Side-chain changes in a minibinder against Bacteroidota orotate phosphoribosyltransferase

The target was orotate phosphoribosyltransferase from Bacteroidota.

Target sequence: MKIAPKAELINTSDEILFNLLSDLNNLKDFLPAEKIENWSATSDSCSFKIKGLAEVGLKKVATTPNSLIYLDSFKAPFKFTLNFYLEKIEDNKTNTSFVFEANINPFMKMMLEKPLNQFFNEIIVNLKARY

Starting binder sequence: SEEEEEEEREEIKRELRRAIRRAEELLEESADDPEDQEILEDLLAGMREYLEDLDKGPAAAEASLERAADTLEKYDPEKVFRLMLRVFYNVDQ

Modelled complex:
């Protein structure tokens, strides 16, 4: 199962976005606040509960400066990855996308695809609104 | 390849058979929760139909998944999700 919200052009530099997203303390600012509980984070990890779904932990396992932040799941019902991709378009314009990827059965995929797409779309919208 | 497709299908069948057994166990354990029983019965029916339809080709299999999803839409999505976690991943919530 692969979920990739529509990429958005963000009105800031790749370096600013990379530094923002590389510190997982900042990720809370872009999550749908009414849908999460029990937030906890460090620069390299975070955990929270998605209301009506499950507890989720994310840990930063790799980066490519200014272009990629690679996150693995922990404390989740199934293993998944979440990758942020940054592509410099202009000095103050960065194409930003992310990809959620999990190996899950077709029934879970059918039930999760819509709510997860909505959840991840809100993250991109919130990020775009900041700049 | 044909061999990779057959192996993937057989893996899905193995997961479904485990999930069906787990759902049957949960149904017996849910004697005091009628809504959980209704959800589990509809989930079981959908899984059994999908398991059968996997041998009839991808169009039949996809159609049975869509019917199962449509049937489950009448329930509280949080309850459906929690039961599916218990069925597919043995997660107690």
């Amino acid at each position: 199962m692969k979920i990739a919200p529509k990429a958005e052009l963000i009105n800031t530099s790749d370096e600013i976005l990379f530094n923002l997203l590389s510190d997982l303390n900042n990720l809370k600012d872009f999550l749908p606040a009414e849908k999460i509980e029990n937030w906890s984070a460090t620069s390299d990890s975070c955990s929270f509960k998605i209301k009506g779904l499950a507890e989720v932990g994310l840990k930063k396992v790799a980066t490519t400066p200014n272009s990629l932040i690679y996150l693995d799941s922990f404390k989740a019902p199934f293993k998944f990855t979440l990758n942020f991709y940054l592509e410099k378009i202009e000095d103050n314009k960065t194409n930003t996308s992310f990809v959620f990827e999990a190996n899950i059965n077709p029934f879970m995929k059918m039930m999760l695809e819509k709510p997860l797409n909505q959840f991840f779309n809100e993250i991109i919208v919130n990020l775009k609104a900041r700049y | 390849s044909e061999e990779e497709e057959e192996e993937e299908r057989e893996e899905i069948k193995r997961e479904l058979r485990r999930a069906i057994r787990r759902a049957e166990e949960l149904l017996e354990e849910s004697a005091d929760d009628p809504e959980d029983q209704e959800i589990l019965e509809d989930l079981l029916a959908g899984m059994r139909e999908y398991l059968e339809d996997l041998d009839k080709g991808p169009a039949a299999a996809e159609a049975s998944l869509e019917r199962a999803a449509d049937t489950l839409e009448k329930y509280d999505p949080e309850k459906v999700f929690r039961l599916m976690l218990r069925v597919f991943y043995n997660v107690d919530q």

Every structure and every effect on binding described here was predicted by computation, and none was measured.

1. The change A68V seemed not to matter for predicted binding, and the starting design remained the baseline. Ala68, in the binder's third helix, lay against target Phe107, and valine did the same. The site apparently had room for a slightly larger side chain, but the added methyl groups found no new partner.

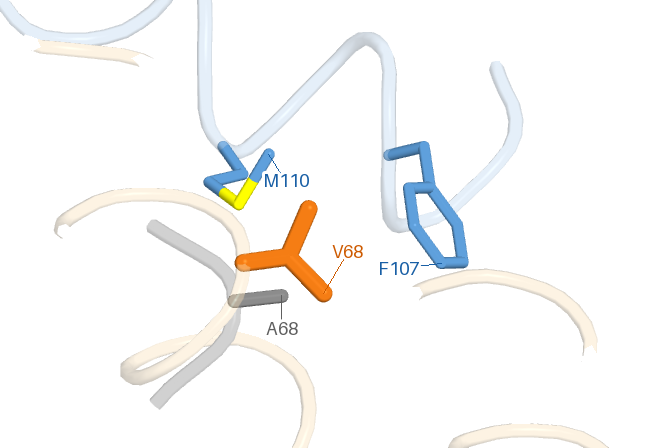
A68V beside target Phe107 and Met110, with the old side chain in gray, the new one in orange and the target's residues in blue. Each close-up shows one of several predicted models, with close polar atoms joined by dashes; the text goes by what most predictions agree on, which may be fewer bonds.

2. For M47F with F81W, predicted binding was essentially unchanged from the baseline, and neither change was kept. In the binder's second helix, Phe47 touched target Phe107 as methionine had, although binder Leu43 lost its contact with that ring. In the fourth helix, Trp81 retained phenylalanine's contacts with target Leu53, Met108 and Leu112 and added a hydrogen bond to the Leu53 backbone. Both changes may have been neutral, or their effects may have cancelled.

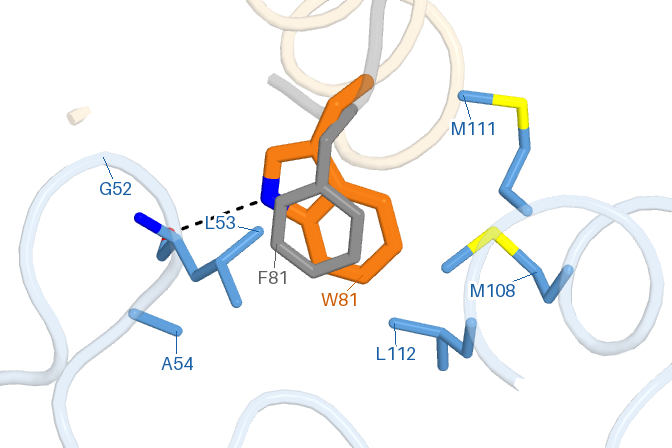
F81W among target Gly52, Leu53, Ala54, Met108, Met111 and Leu112.

3. With A69Y, the binder was predicted to perform like the baseline, so alanine stayed. Ala69, in the third helix, touched target Met110, while the longer tyrosine reached Met111 as well. Covering more of this flexible, nonpolar methionine surface did not by itself make a better design.

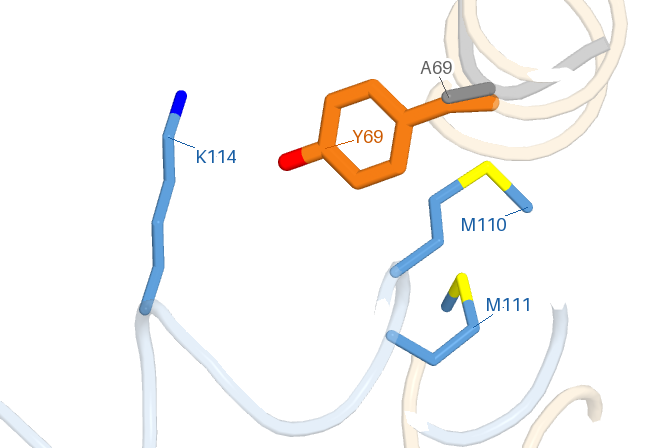
A69Y with target Met110, Met111 and Lys114.

4. Modelled engagement of the target by the candidate carrying Y50I and F81T waned sharply, and the pair was discarded. Binder Tyr50, in the second helix, had rested on target Pro106 and Phe107, and binder Phe81 on target Leu53, Met108 and Leu112. Both rings gave way to smaller, beta-branched side chains. No reliable bound arrangement emerged, so there were no new contacts to examine, and the loss could not be assigned to either change alone.

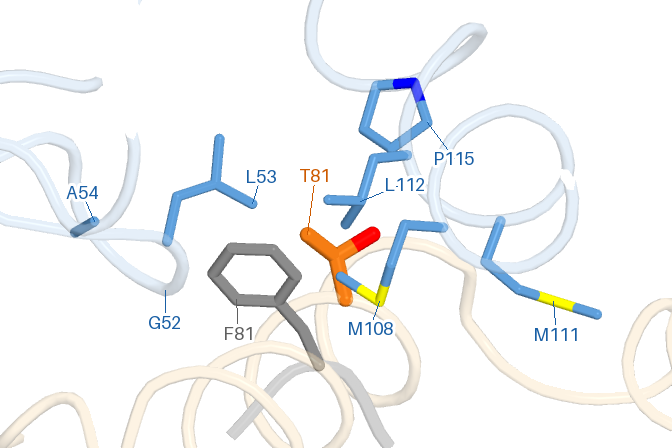
F81T with target Gly52, Leu53, Ala54, Met108, Met111, Leu112 and Pro115.

5. The change modelled here was Y89K, which appeared to leave binding unaffected and was not adopted. Tyr89, in the binder's fourth helix, had touched target Phe78 and Met108, whereas lysine found no stable partner. Binder Phe88 also lost target Met108, but binder Phe81 picked up target Pro77 and Phe78, and binder Glu78 formed a salt bridge with target Lys49. These adjustments may have made up for the missing ring.

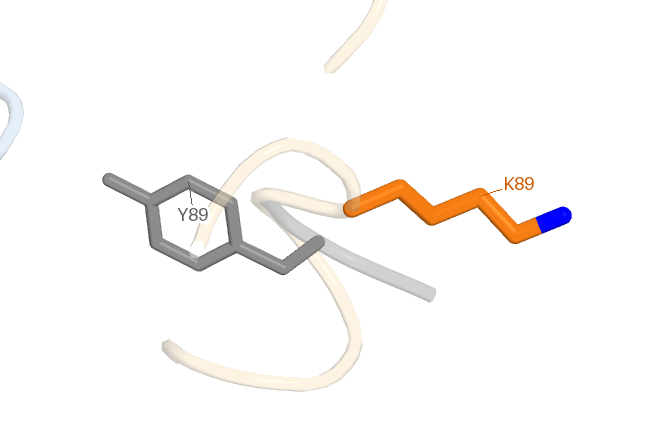
Y89K, with the earlier binder superimposed on the new pose and no target residue near enough to be drawn.

6. As for Y50D, the candidate was predicted to bind far more loosely and was dropped. The binder's tyrosine had covered target Pro106 and Phe107, but with aspartate the binder could not be placed with confidence. This single change showed that position 50 was sensitive in its own right. A short, charged side chain is costly to remove from water, and it probably made a poor partner for those nonpolar rings.

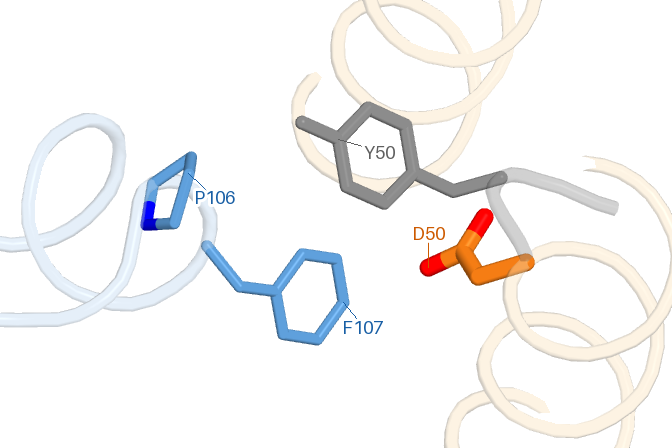
Y50D next to target Pro106 and Phe107.

7. The change L85Q seemed to hurt predicted binding, so leucine was retained. In the binder's fourth helix, either residue touched target Pro77. The candidate even gained contacts, from binder Phe81 to target Ala54 and Pro77, along with the salt bridge from binder Glu78 to target Lys49. The contacts therefore did not explain the decline, though partly burying a polar amide against a nonpolar surface was a plausible cost.

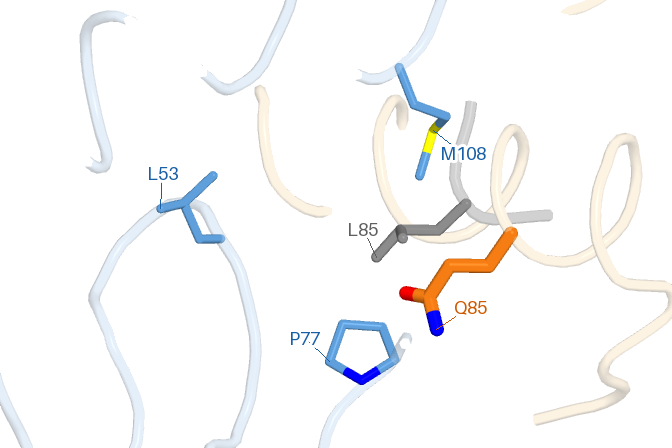
L85Q with target Leu53, Pro77 and Met108.

8. For M84R, the prediction was weaker binding than the baseline, and the change was set aside. Met84, in the binder's fourth helix, had nestled against target Phe107, Met108 and Met111. Arginine still touched the methionines, but traded the packing against Phe107 for a hydrogen bond to that residue's backbone. That bond may have been too little compensation for shielding a broad, charged guanidinium group from water.

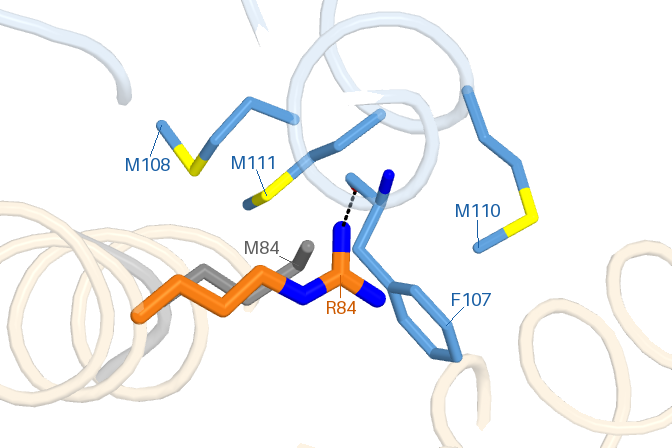
M84R among target Phe107, Met108, Met110 and Met111.

9. With R82K, the binder was expected to perform much like the baseline, which stayed in place. Arg82, in the fourth helix, had sat close to the similarly charged target Lys49, while the replacement lysine made no lasting contact with the target. The change preserved the positive charge, and any relief of repulsion was apparently too small to matter.

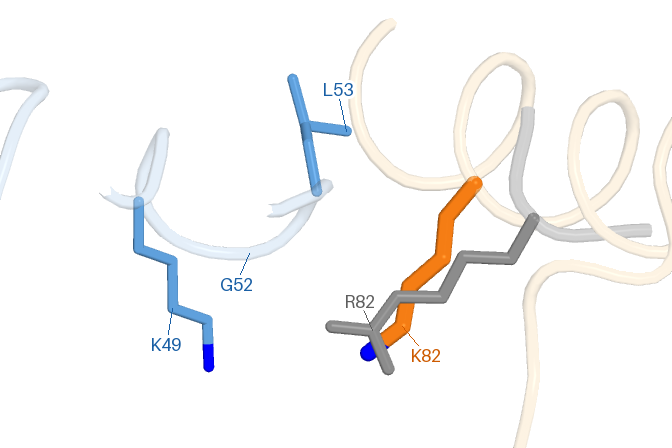
R82K with target Lys49, Gly52 and Leu53.

10. When E15H and Y50V were combined, predicted engagement of the target fell steeply, and neither was carried forward. Glu15, in the binder's first helix, had only grazed target Asn105, whereas binder Tyr50 had lain against target Pro106 and Phe107. The candidate had no dependable bound structure. Given the result with aspartate, losing the ring at position 50 was the likelier cause, although His15 was never tested alone.

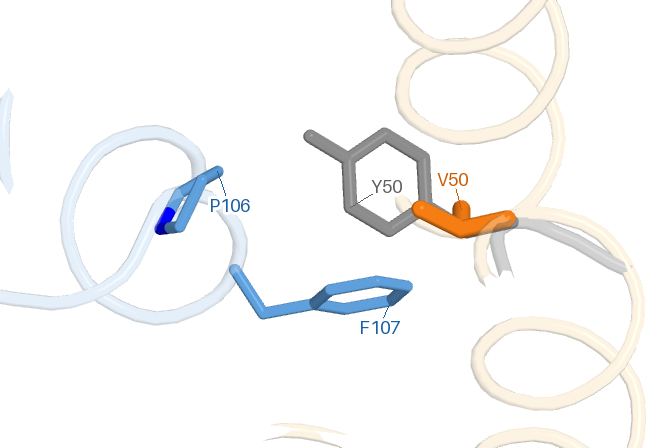
Y50V with target Pro106 and Phe107, the candidate superimposed on the baseline's pose.

11. Modelled next was M47Y, which appeared to impair binding and was not kept. Tyrosine, like methionine, touched target Phe107 from the binder's second helix. Binder Leu43 lost its contact with that ring, while binder Glu78 gained the salt bridge to target Lys49. The Leu43 contact had also vanished in candidate 2 without a net penalty, so its loss was an incomplete explanation. Tyrosine's hydroxyl may have suited these nonpolar surroundings poorly, though F81W in that earlier candidate clouded the comparison.

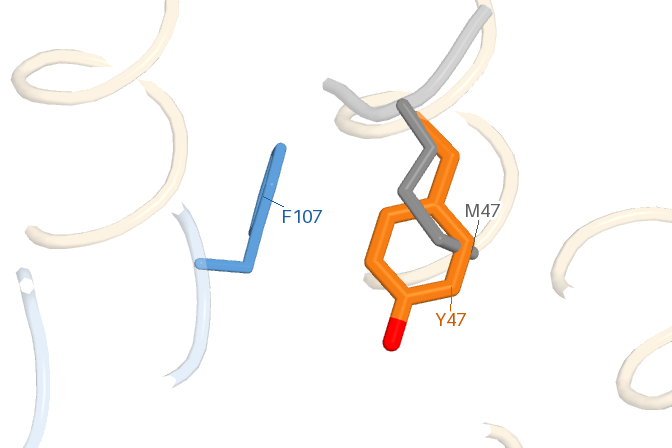
M47Y beside target Phe107.

12. In the case of E15L, the candidate was predicted to bind about as tightly as the baseline, and glutamate stayed. Leucine settled against target Asn105, which glutamate had merely brushed, and binder Phe81 gained a contact with target Pro77. A hydrocarbon side chain cannot hydrogen bond to asparagine's amide, which may be why closer contact brought no benefit.

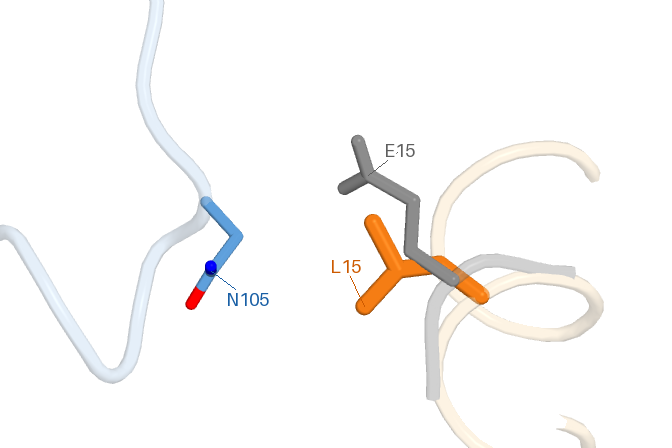
E15L beside target Asn105.

13. The change M84K seemed to help predicted binding, and this candidate became the baseline. Lysine kept methionine's packing against target Phe107 and Met108, gave up Met111, and donated hydrogen bonds to the backbone of target Phe107, Met108 and Met110. Elsewhere, binder Ile12 gained a backbone hydrogen bond to target Asn105, binder Ala68 reached target Met110, and binder Glu78 paired with target Lys49. Carbonyl oxygens at the end of a helix often lack partners, and lysine's ammonium group probably capped them here while its slender hydrocarbon stem preserved the packing. Arginine had carried the same charge and fared worse, which pointed to geometry rather than charge alone.

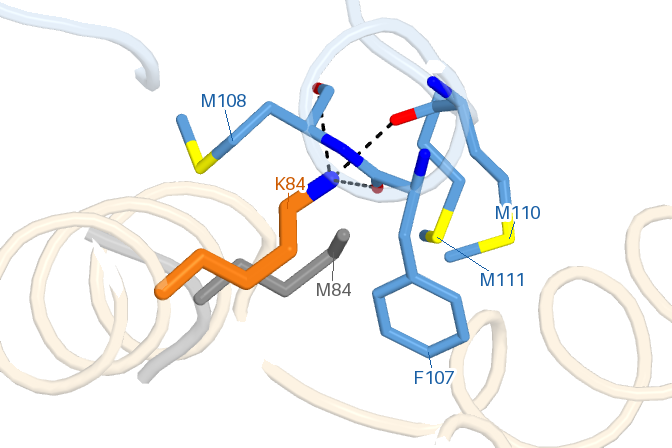
M84K among target Phe107, Met108, Met110 and Met111.

14. For F81I, computed binding improved on the baseline, and the change was carried forward with Lys84. Binder Phe81 had touched target Leu53, Ala54, Met108 and Leu112, of which isoleucine kept only the leucines. Binder Val80 gained target Met111 as binder Ala69 lost it, binder Tyr89 reached target Pro77, and the salt bridge to target Lys49 disappeared. The contacts gave no simple explanation, but a compact aliphatic side chain may have let the fourth helix seat more comfortably.

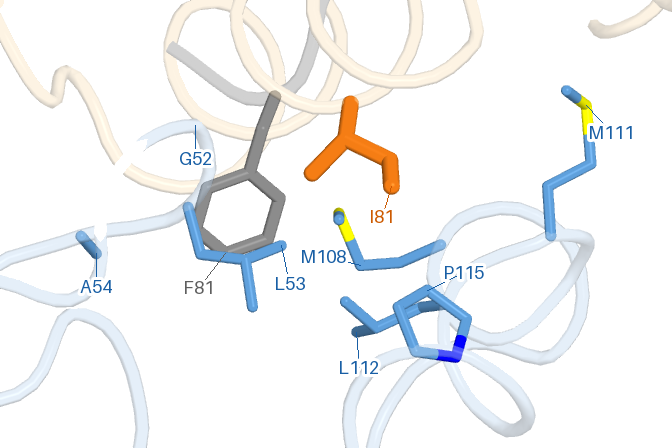
F81I with target Gly52, Leu53, Ala54, Met108, Met111, Leu112 and Pro115.

15. With L43Y, the binder was predicted to underperform the baseline by a wide margin, and leucine stayed. Both residues touched target Phe107 from the second helix, but with tyrosine present, binder Lys84 no longer packed against that ring. The larger, more polar side chain probably crowded the pocket around Phe107 and disturbed the fit of its neighbours.

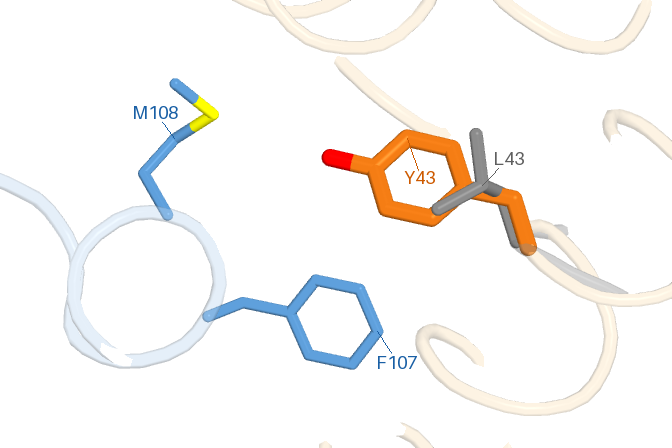
L43Y with target Phe107 and Met108.

16. With Y50H and E78I together, predicted engagement of the target intensified, and both changes joined the baseline. Binder His50 kept tyrosine's contact with target Phe107 but not with Pro106. In the fourth helix, Glu78 had touched target Gly52, whereas Ile78 lay against Leu53. Binder Ala69 also regained target Met111, and binder Ile81 reached target Pro115. Histidine plausibly supplied the flat ring that isoleucine, aspartate and valine had lacked at position 50, while Ile78 extended the nonpolar surface. Neither change was tested alone, so the credit belonged to the pair.

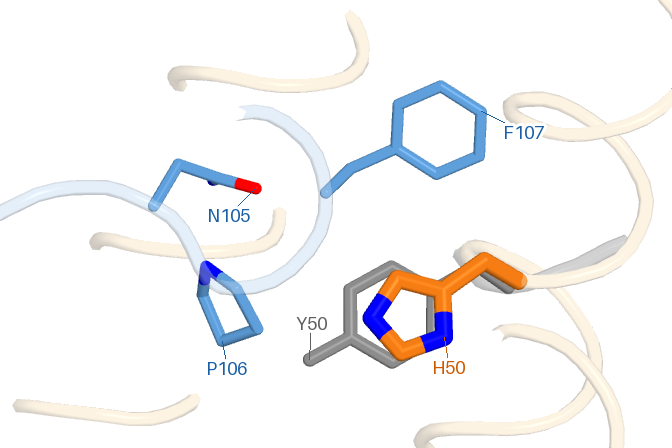
Y50H with target Asn105, Pro106 and Phe107.

17. Here the modelled change was I12V, and it appeared to leave binding much as it was, so isoleucine remained. In the binder's first helix, both residues made a backbone hydrogen bond to target Asn105 and touched Pro106. Binder Leu85 gained a contact with target Leu53, to no evident advantage. Since valine preserved the local interactions, isoleucine's extra carbon seemed dispensable.

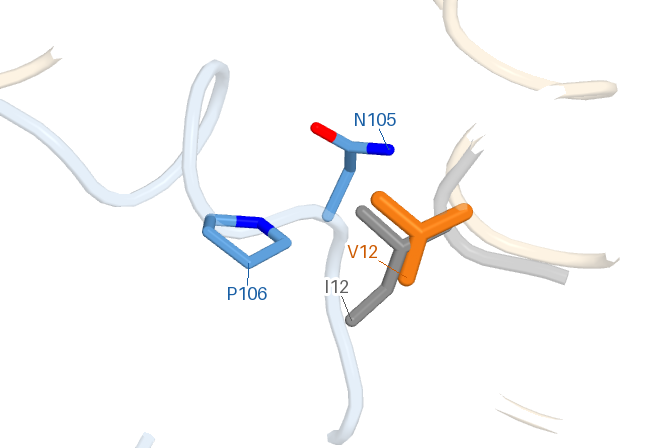
I12V next to target Asn105 and Pro106.

18. As for L65W, the candidate was expected to bind much more loosely and was discarded. Leu65, in the binder's third helix, had fitted against target Pro106 and Phe107. With tryptophan, no trustworthy placement on the target was found. The indole was probably too bulky for a site that also had to admit the target's phenyl ring.

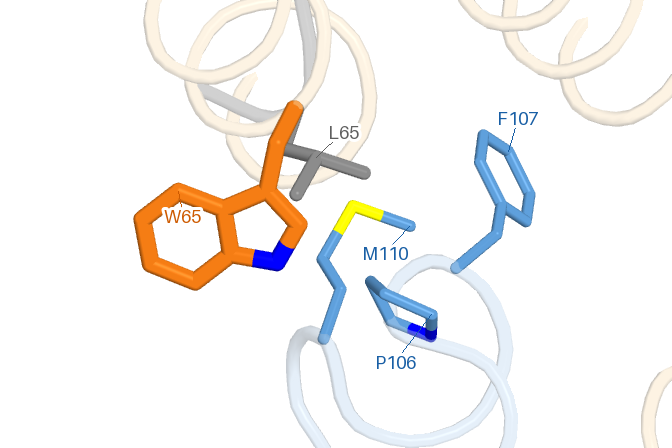
L65W with target Pro106, Phe107 and Met110, the candidate superimposed on the baseline's pose.

19. The combination of L43I and L65Y seemed to hurt predicted binding severely, and the baseline stood. Both binder leucines had touched target Phe107, with Leu65 also meeting Pro106, but the new complex was too uncertain to interpret. Another large aromatic residue at position 65 suggested the same crowding as with tryptophan, although altered branching at position 43 could have contributed.

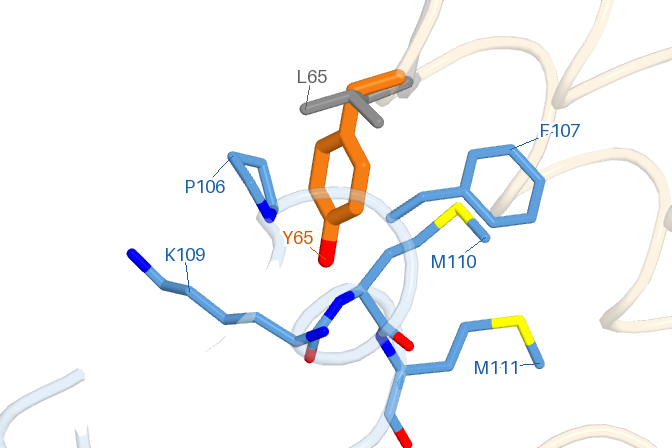
L65Y with target Pro106, Phe107, Lys109, Met110 and Met111, the candidate superimposed on the baseline's pose.

The best design overall was candidate 16, which carried Y50H, E78I, F81I and M84K. Its predicted binding was far better than that of the starting design, and its interface was modelled with confidence.

Final binder sequence: SEEEEEEEREEIKRELRRAIRRAEELLEESADDPEDQEILEDLLAGMREHLEDLDKGPAAAEASLERAADTLEKYDPIKVIRLKLRVFYNVDQ

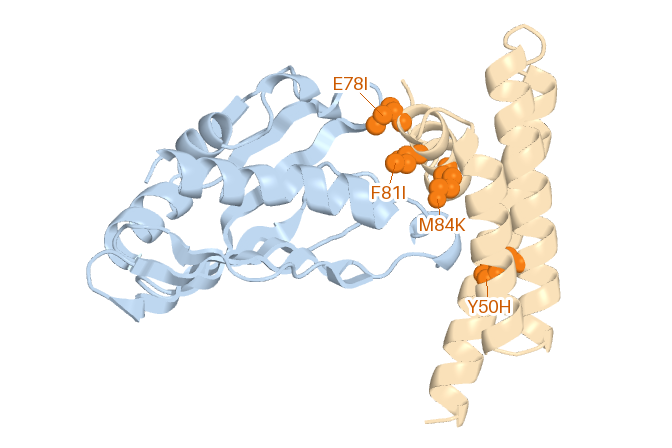
The whole final complex, with the target in pale blue, the binder in pale orange and the side chains that differ from the start as orange spheres.

Taken together, the predictions favored a close-fitting, largely nonpolar pocket for target Phe107, formed by binder Leu16, Leu43, Met47, His50, Leu65, Ala68 and Phe88. Leucine served best at positions 43 and 65, nothing tried surpassed methionine at 47, and position 50 appeared to need an aromatic ring, either tyrosine or histidine. Beside this pocket, they favored lysine at binder position 84, where it could both pack and hydrogen bond to the backbone of target Phe107, Met108 and Met110.

Further along the interface, the predictions favored moderately sized hydrophobic side chains on the binder: Ile81 against target Leu53, Leu112 and Pro115, Leu85 against target Pro77 and Met108, and, at least alongside His50, Ile78 against target Leu53. Binder positions 12, 15, 68, 69, 82 and 89 each tolerated a single change without gain.

The predictions argued against tyrosine at binder positions 43 and 47, large rings at 65, aspartate or branched aliphatic residues at 50, arginine at 84 and glutamine at 85. They also gave little reason to pursue the salt bridge to target Lys49, which appeared in better, worse and unchanged candidates alike. Above all, they favored a binder that enclosed target Phe107 without crowding it and offered a lysine to the nearby target backbone.